# Substitutions in a minibinder against a PTS EIIB type-2 domain

The target was a PTS EIIB type-2 domain-containing protein.

Target sequence: MAEMYRVLAVCGAGLATSTHVAKTLQNGLEQRGIETQIRTCSVAESNGVMFQYKPHVILATVSVNSIQPPEGTPVYSGVPLLTGVGSAKVLDEIAAYLTELDKK

Starting minibinder: SPAFDLDKFLKIPRARALLRGAALMMNGFDDEKAQRTARRLKRRMKREIPNGSADDLARFIRREVLRGTGDAELADGVADQFREIAREQ

Here is the predicted structure of the unmutated complex.
């Protein structure tokens, strides 16, 4: 039984950028057979949100050094999803990780 | 290796896609505005840095994305993608 996975997008950009990255991620994972819930937040919110939301995956359009993800929670760059260059690779990596999580 | 050729670089499919992506994020993902912005950026690059290096190009793009989005981390990321493509040439 497939789970709905929680994804947190940590962005420093305005609403249009956050909305676009969330939509691109959700659509890309849906095309790969994976349903997700996506929440966006700023860097300033991120530590609190990560603790409360407990995401399975984090996507960052900011430096990874600006956030402290929970141990074992992978962080992927969202820049390729915004530029459209290299997005398939990032989506494939996320999908592979979530598929392996489903086997546990 | 030979000097960086901006005209040749901007014909590489990945470089063209990246320029379009930068223009999209500068314009709230409005396709028509992005198309005009991408054309303007291309003209300005050819005018302002016709004999420039890949680093000059990356600095130009960083500045424009930062100005258009207000997001330094995003501007850095886009500039890095340009540098990576240029390095592969």
């Amino acid at each position: 039984m497939a789970e709905m996975y929680r994804v947190l997008a940590v962005c420093g950009a305005g609403l249009a950028t956050s909305t676009h990255v969330a939509k691109t991620l959700q659509n890309g994972l849906e095309q790969r057979g994976i349903e997700t819930q996506i929440r966006t937040c700023s860097v300033a919110e991120s530590n609190g949100v990560m603790f409360q939301y407990k995401p399975h995956v984090i996507l960052a359009t900011v430096s990874v050094n600006s956030i402290q993800p929970p141990e074992g929670t992978p962080v992927y760059s969202g820049v390729p999803l915004l530029t459209g260059v290299g997005s398939a690779k990032v989506l494939d990596e996320i999908a592979a990780y979530l598929t392996e999580l489903d086997k546990k | 290796s030979p000097a960086f050729d901006l005209d040749k670089f901007l014909k590489i499919p990945r470089a063209r896609a990246l320029l379009r992506g930068a223009a999209l994020m500068m314009n709230g993902f409005d396709d028509e505005k992005a198309q005009r912005t991408a054309r303007r950026l291309k003209r300005r690059m050819k005018r302002e840095i016709p004999n420039g290096s890949a680093d000059d190009l990356a600095r130009f793009i960083r500045r424009e994305v930062l100005r258009g989005t207000g997001d330094a981390e995003l501007a850095d990321g886009v500039a890095d993608q340009f540098r990576e493509i240029a390095r592969e040439q």

The complexes described here were modeled, and every binding outcome is a prediction drawn from them, not a measurement.

## Binder helices 2 and 5 and the loop at position 29

Step 1 made the substitution A17G in binder helix 2, and the variant ranked lower than the starting design. The alanine had only grazed target T83 and V85, yet with glycine the binder could not be placed reliably. Glycine lacks alanine's methyl group and tends to loosen a helix, and either effect may have mattered. The start remained the incumbent, the best design so far.

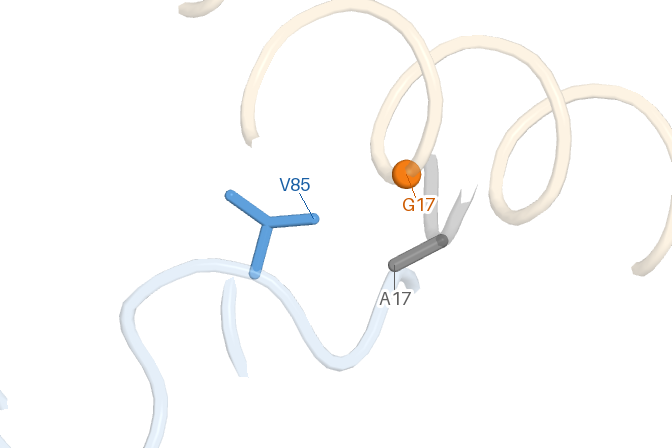
A17G near target V85, with the old side chain in gray, the new one in orange and target residues in blue. Dashes in these pictures mark polar contacts in a single prediction; the text follows the consensus of the predictions, so the two can differ.

Step 2, F29G+G77E, was predicted to impair binding severely. In the incumbent, loop residue F29 lay against target H20 and L82, while G77 in helix 5 brushed target V79. The variant had no dependable bound model. It lost an aromatic ring in one place and gained a charge in another, so this step alone could not divide the blame.

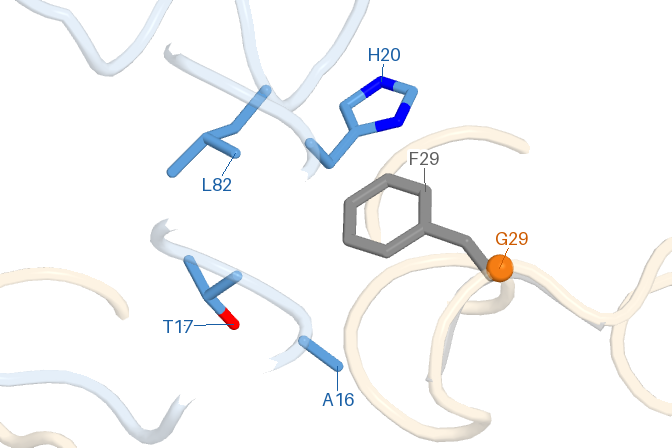
F29G laid onto the earlier design's pose, beside target A16, T17, H20 and L82.

In step 3, M25F+L74Y ranked far lower than the incumbent. Binder M25 in helix 2 had rested on target L82 and T83, and binder L74 in helix 5 had also met L82. With aromatic rings at both positions, the binding arrangement became uncertain. The space around that target leucine may have been too tight for bulkier, stiffer side chains, although neither substitution was tested alone.

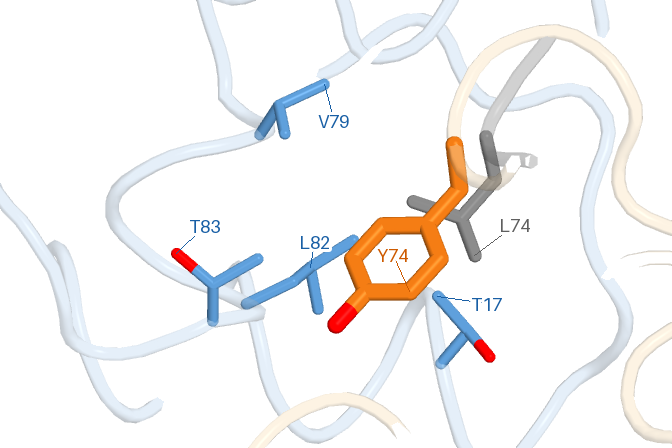
L74Y laid onto the earlier design's pose, with target T17, V79, L82 and T83.

Step 4 introduced Q81A in helix 5, which was predicted to be very harmful. The glutamine had formed hydrogen bonds with target T83 and the backbone of target V85. The alanine variant yielded no trustworthy complex. A methyl group has neither the reach nor the polar atoms of glutamine, so the result suggested that these bonds helped anchor the helix.

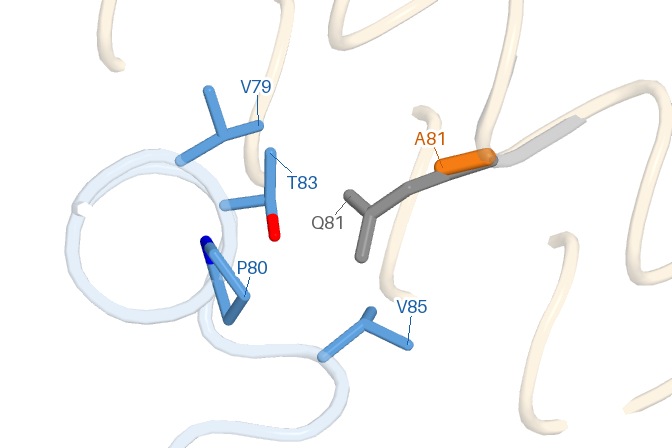
Q81A superimposed on the earlier design's pose, near target V79, P80, T83 and V85.

F29L+G77W, in step 5, ranked far lower, and its placement on the target was unresolved. Leucine kept binder position 29 hydrophobic but gave up the flat ring that had met target H20 and L82. Tryptophan put the largest side chain where a glycine had just reached target V79. Poorer packing in the loop, crowding along helix 5, or both could have been responsible.

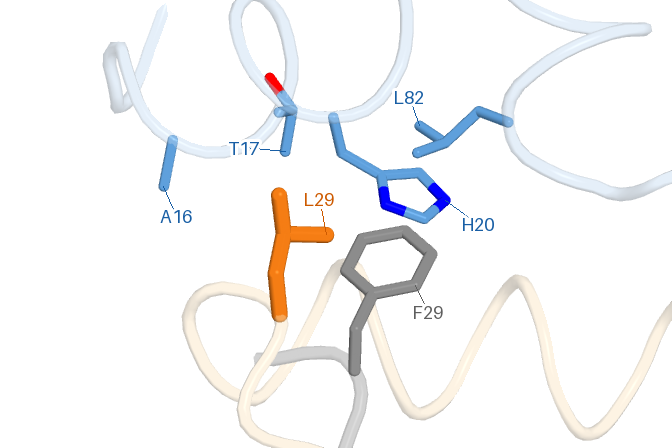
F29L with target A16, T17, H20 and L82.

Step 6 combined M25H+V78H and was predicted to impair binding greatly. Binder M25 had contacted target L82 and T83, and V78 in helix 5 had lightly touched target V79 and T83. No reliable complex emerged for the variant. Polar histidine rings plausibly suited this largely nonpolar patch poorly, but their separate effects were unknown.

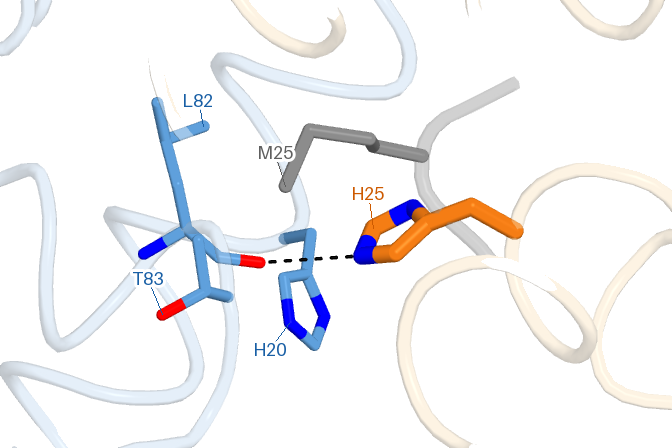
M25H beside target H20, L82 and T83.

Step 7 made F29G alone, and it too ranked far lower. Without the ring against target H20 and L82, the model gave no clear binding orientation. This substitution was therefore sufficient for a large loss like that of step 2, probably because it removed the packing surface and perhaps also because it made the loop more flexible.

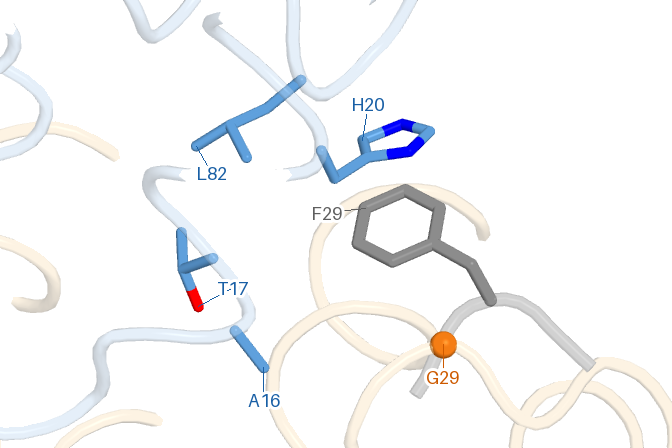
F29G near target A16, T17, H20 and L82.

The prediction for Q81I, in step 8, was strongly harmful. Isoleucine offered more nonpolar bulk than alanine, but it could not reproduce the glutamine's hydrogen bonds to target T83 and V85, and the bound structure was again uncertain. Together with step 4, this suggested that hydrophobic bulk could not stand in for the amide.

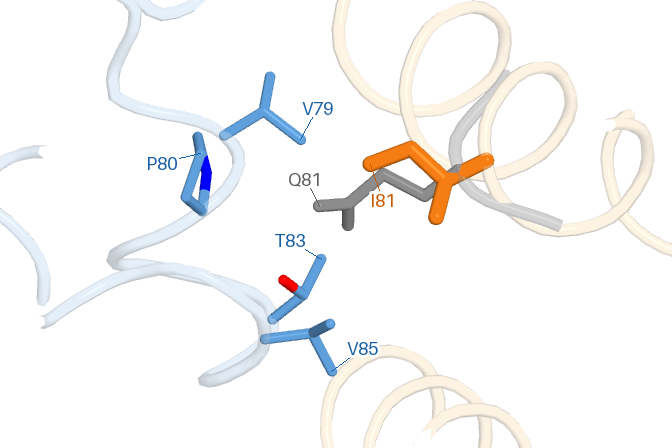
Q81I laid onto the earlier design's pose, among target V79, P80, T83 and V85.

In step 9, G77E on its own ranked lower. The glycine had made only faint contact with target V79, and the glutamate variant could not be positioned with confidence. Helix 5 may have passed too close to the target to fit a long, charged side chain here. Both halves of step 2 were thus unfavorable, F29G more so, and the starting design was still the incumbent.

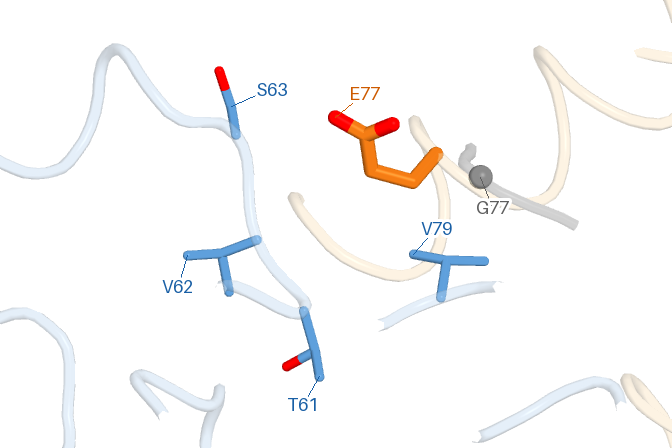
G77E with target T61, V62, S63 and V79.

## The target's T83–V85 segment and binder helix 3

Step 10 made A17Q, which was predicted to improve binding greatly. Where alanine had scarcely reached the target, glutamine formed a hydrogen bond to the backbone of T83 and lay against G84 and V85. Elsewhere, binder F29 gained contact with target A16, and binder M25 lost contact with target T83. The larger side chain probably helped by engaging a stretch of surface that alanine left mostly uncovered. The A17Q variant became the incumbent.

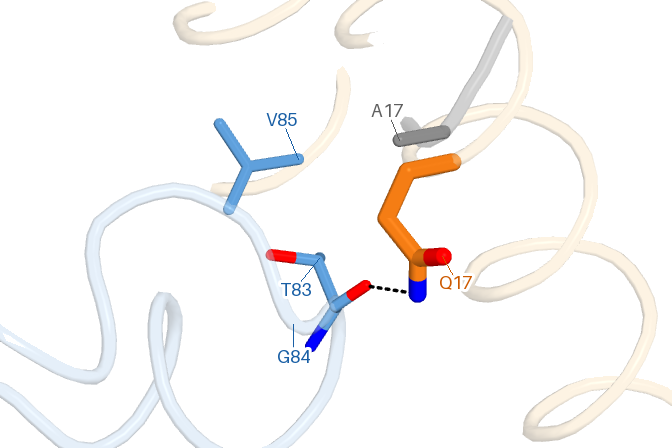
A17Q beside target T83, G84 and V85.

E32R, in step 11, was predicted to be harmless, ranking about level with the incumbent. Neither glutamate nor arginine at this helix 3 position kept up any contact with the target, which likely explained why even a charge reversal mattered so little. The substitution was not carried forward.

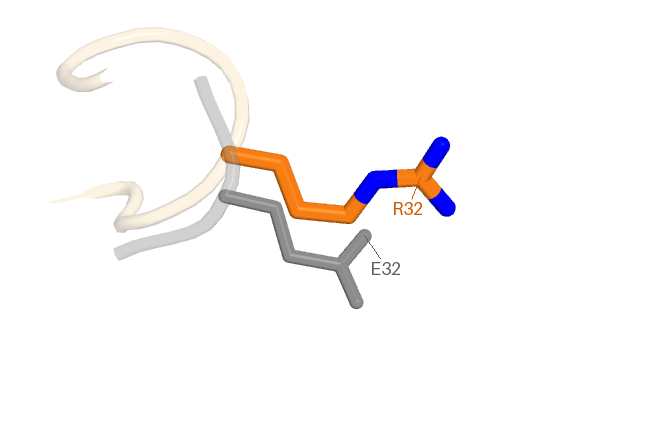
E32R, with no target residue close enough to be drawn.

With Q81W in step 12, the design ranked far lower and had no dependable bound arrangement. Tryptophan can donate a hydrogen bond, but its large, rigid ring was unlikely to match the glutamine's bonding to target T83 and V85. Small, branched and aromatic replacements had all fared badly, pointing to a need for glutamine's particular shape and polarity.

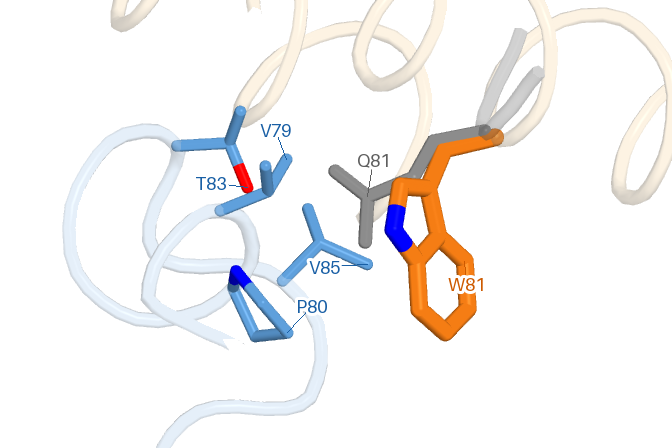
Q81W superimposed on the earlier design's pose, with target V79, P80, T83 and V85.

## The target loops around S63, G84 and A13

Step 13 introduced E73D in helix 5, and the variant ranked higher. Like glutamate, aspartate sat against target V62 and S63 and formed a hydrogen bond to the S63 backbone. Binder M25 also regained its contact with target T83. The unchanged local contacts did not explain the gain, although a shorter side chain may give up less freedom in making the same bond. E73D joined A17Q in the incumbent.

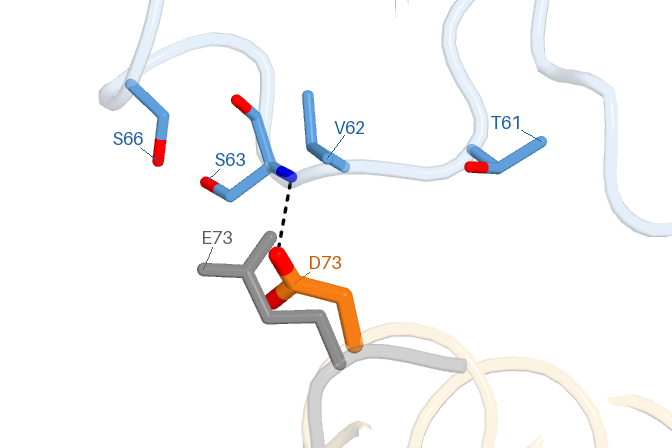
E73D near target T61, V62, S63 and S66.

In step 14, Q17T left the ranking about the same. Threonine lacked the glutamine's hydrogen bond to the backbone of target T83, but it kept contact with V85 and also met G84. That bond therefore seemed dispensable. Across glycine, alanine, glutamine and threonine, coverage of this target loop appeared to be the better explanation. The incumbent kept Q17.

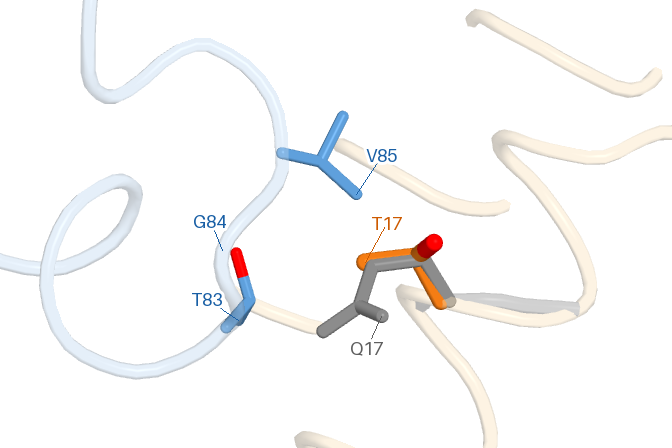
Q17T with target T83, G84 and V85.

D71L, a substitution in a binder loop, was predicted to impair binding in step 15. In the incumbent's model the aspartate only skimmed target G12 and A13, whereas leucine settled against G12, so closer contact brought no benefit. In the starting design, D71 had formed a hydrogen bond to the A13 backbone, which suggested that this target loop preferred a small polar partner to a nonpolar one.

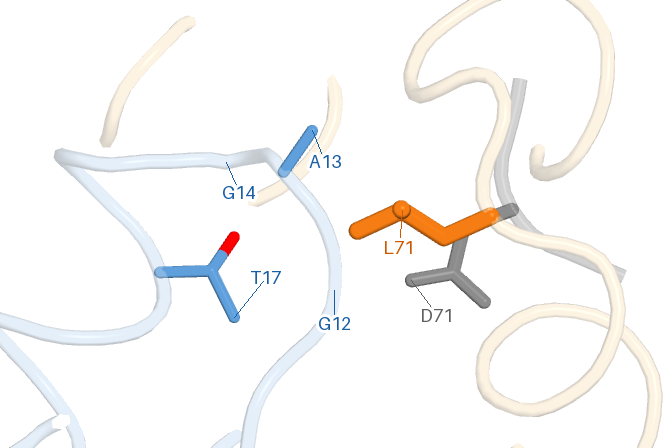
D71L beside target G12, A13, G14 and T17.

## The binder loop at positions 28 and 29, and helix 5

Step 16 paired F29Y+I85A and was predicted to be helpful. Tyrosine kept the ring's contacts with target H20 and L82, met T17 in place of A16, and added a hydrogen bond to the L82 backbone. In helix 5, binder I85 had only brushed target V85, and alanine made no lasting contact. Binder R14 and D71 gained packing against target V85 and A13, respectively, while binder M25 lost contact with target T83.

The tyrosine hydroxyl offered a plausible explanation, since it added a polar interaction without sacrificing the ring. Neither substitution was tried alone, however, so the credit belonged to the pair. Both entered the incumbent.

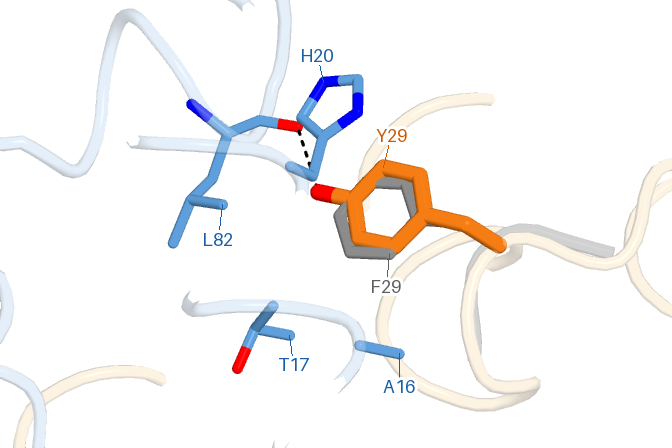
F29Y among target A16, T17, H20 and L82.

Step 17, D73L, ranked lower. Leucine still lay against target V62 and S63, but the hydrogen bond to the S63 backbone was gone. Added contacts from binder D71 to target G12 and from binder L74 to target L82 did not compensate. Both acidic residues had made that bond, so the bond or the negative charge probably contributed something that packing could not.

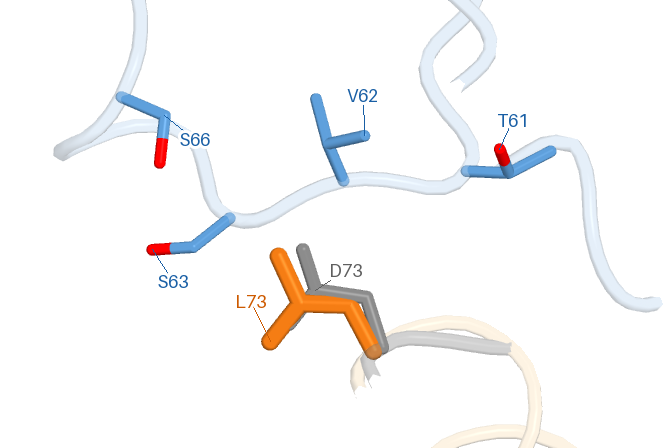
D73L with target T61, V62, S63 and S66.

In step 18, Y29T was predicted to be very harmful. Tyrosine had spanned target T17, H20 and L82 and bonded to the L82 backbone, whereas the threonine variant could not be placed reliably. Threonine also carries a hydroxyl, but presumably on too short a side chain. As with F29G, the result suggested that this position needed the reach and surface of a ring.

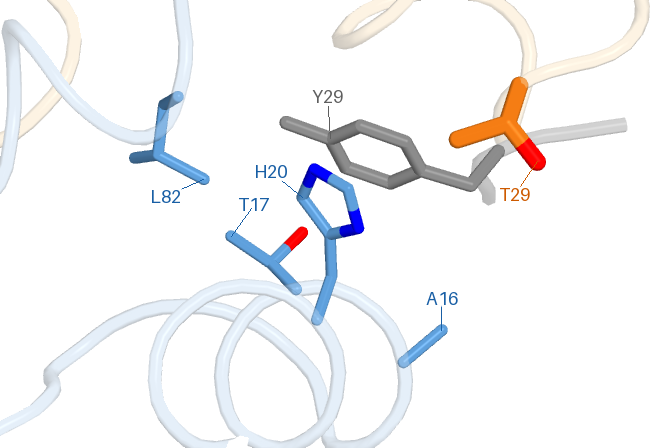
Y29T near target A16, T17, H20 and L82.

Step 19 made G28I in the same loop, and the design ranked lower. Isoleucine pressed against target A16, which glycine had hardly reached. However, binder Y29 lost its packing against target L82, and binder D71 lost both its packing and its hydrogen bond with target A13. The branched side chain may have altered the loop or shifted the binder, gaining a local contact at the expense of more useful ones. G28 was retained.

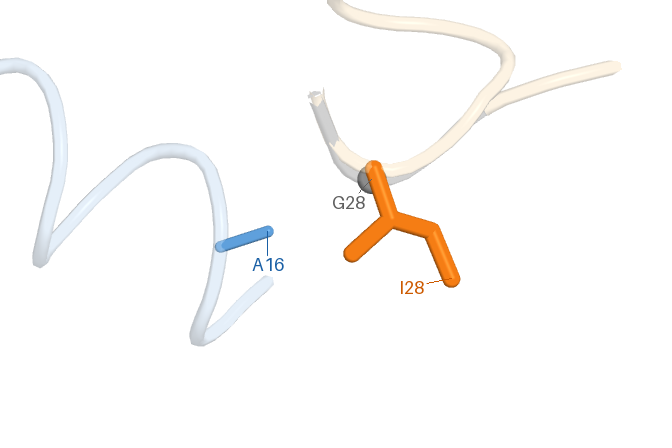
G28I beside target A16.

## The interface as a whole

The best design carried A17Q+F29Y+E73D+I85A. It ranked far higher than the start, and its interface was modeled with confidence.

Final sequence: SPAFDLDKFLKIPRARQLLRGAALMMNGYDDEKAQRTARRLKRRMKREIPNGSADDLARFIRREVLRGTGDADLADGVADQFREAAREQ

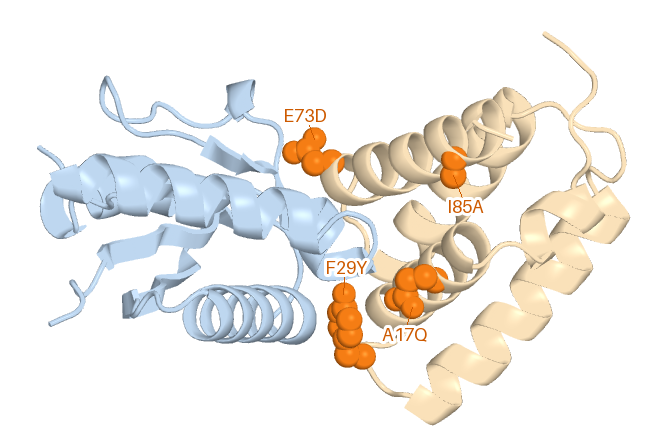
The whole final complex, with the target in pale blue, the binder in pale orange and the side chains that differ from the start as orange spheres.

The predictions favored a binder that covered the target's L82–V85 stretch and offered polar partners to its backbone. At binder position 81 they favored glutamine, which in the final model lay against target V79 and bonded to T83 and V85. At position 29 they favored an aromatic ring against target H20 and L82, with tyrosine ranking best in the company of I85A. At position 17, glutamine and threonine served about equally well in reaching the target loop at G84 and V85.

Around these, binder L18 and M25 supplied nonpolar contact, and R14 met target V85, though none of them was varied alone. Facing the target loops at A13 and S63, the predictions preferred aspartate at binder positions 71 and 73, each bonded to the target backbone in the final model.

The predictions disfavored replacing Q81, putting a small residue at position 29, placing glycine at 17, or exchanging either aspartate for leucine. They also preferred glycine at binder positions 28 and 77 to the larger residues tried. Aromatic rings at 25 and 74, and histidines at 25 and 78, were disfavored as pairs. Added contact alone was a poor guide, because the higher-ranking designs combined close packing with polar groups that could reach the target's backbone.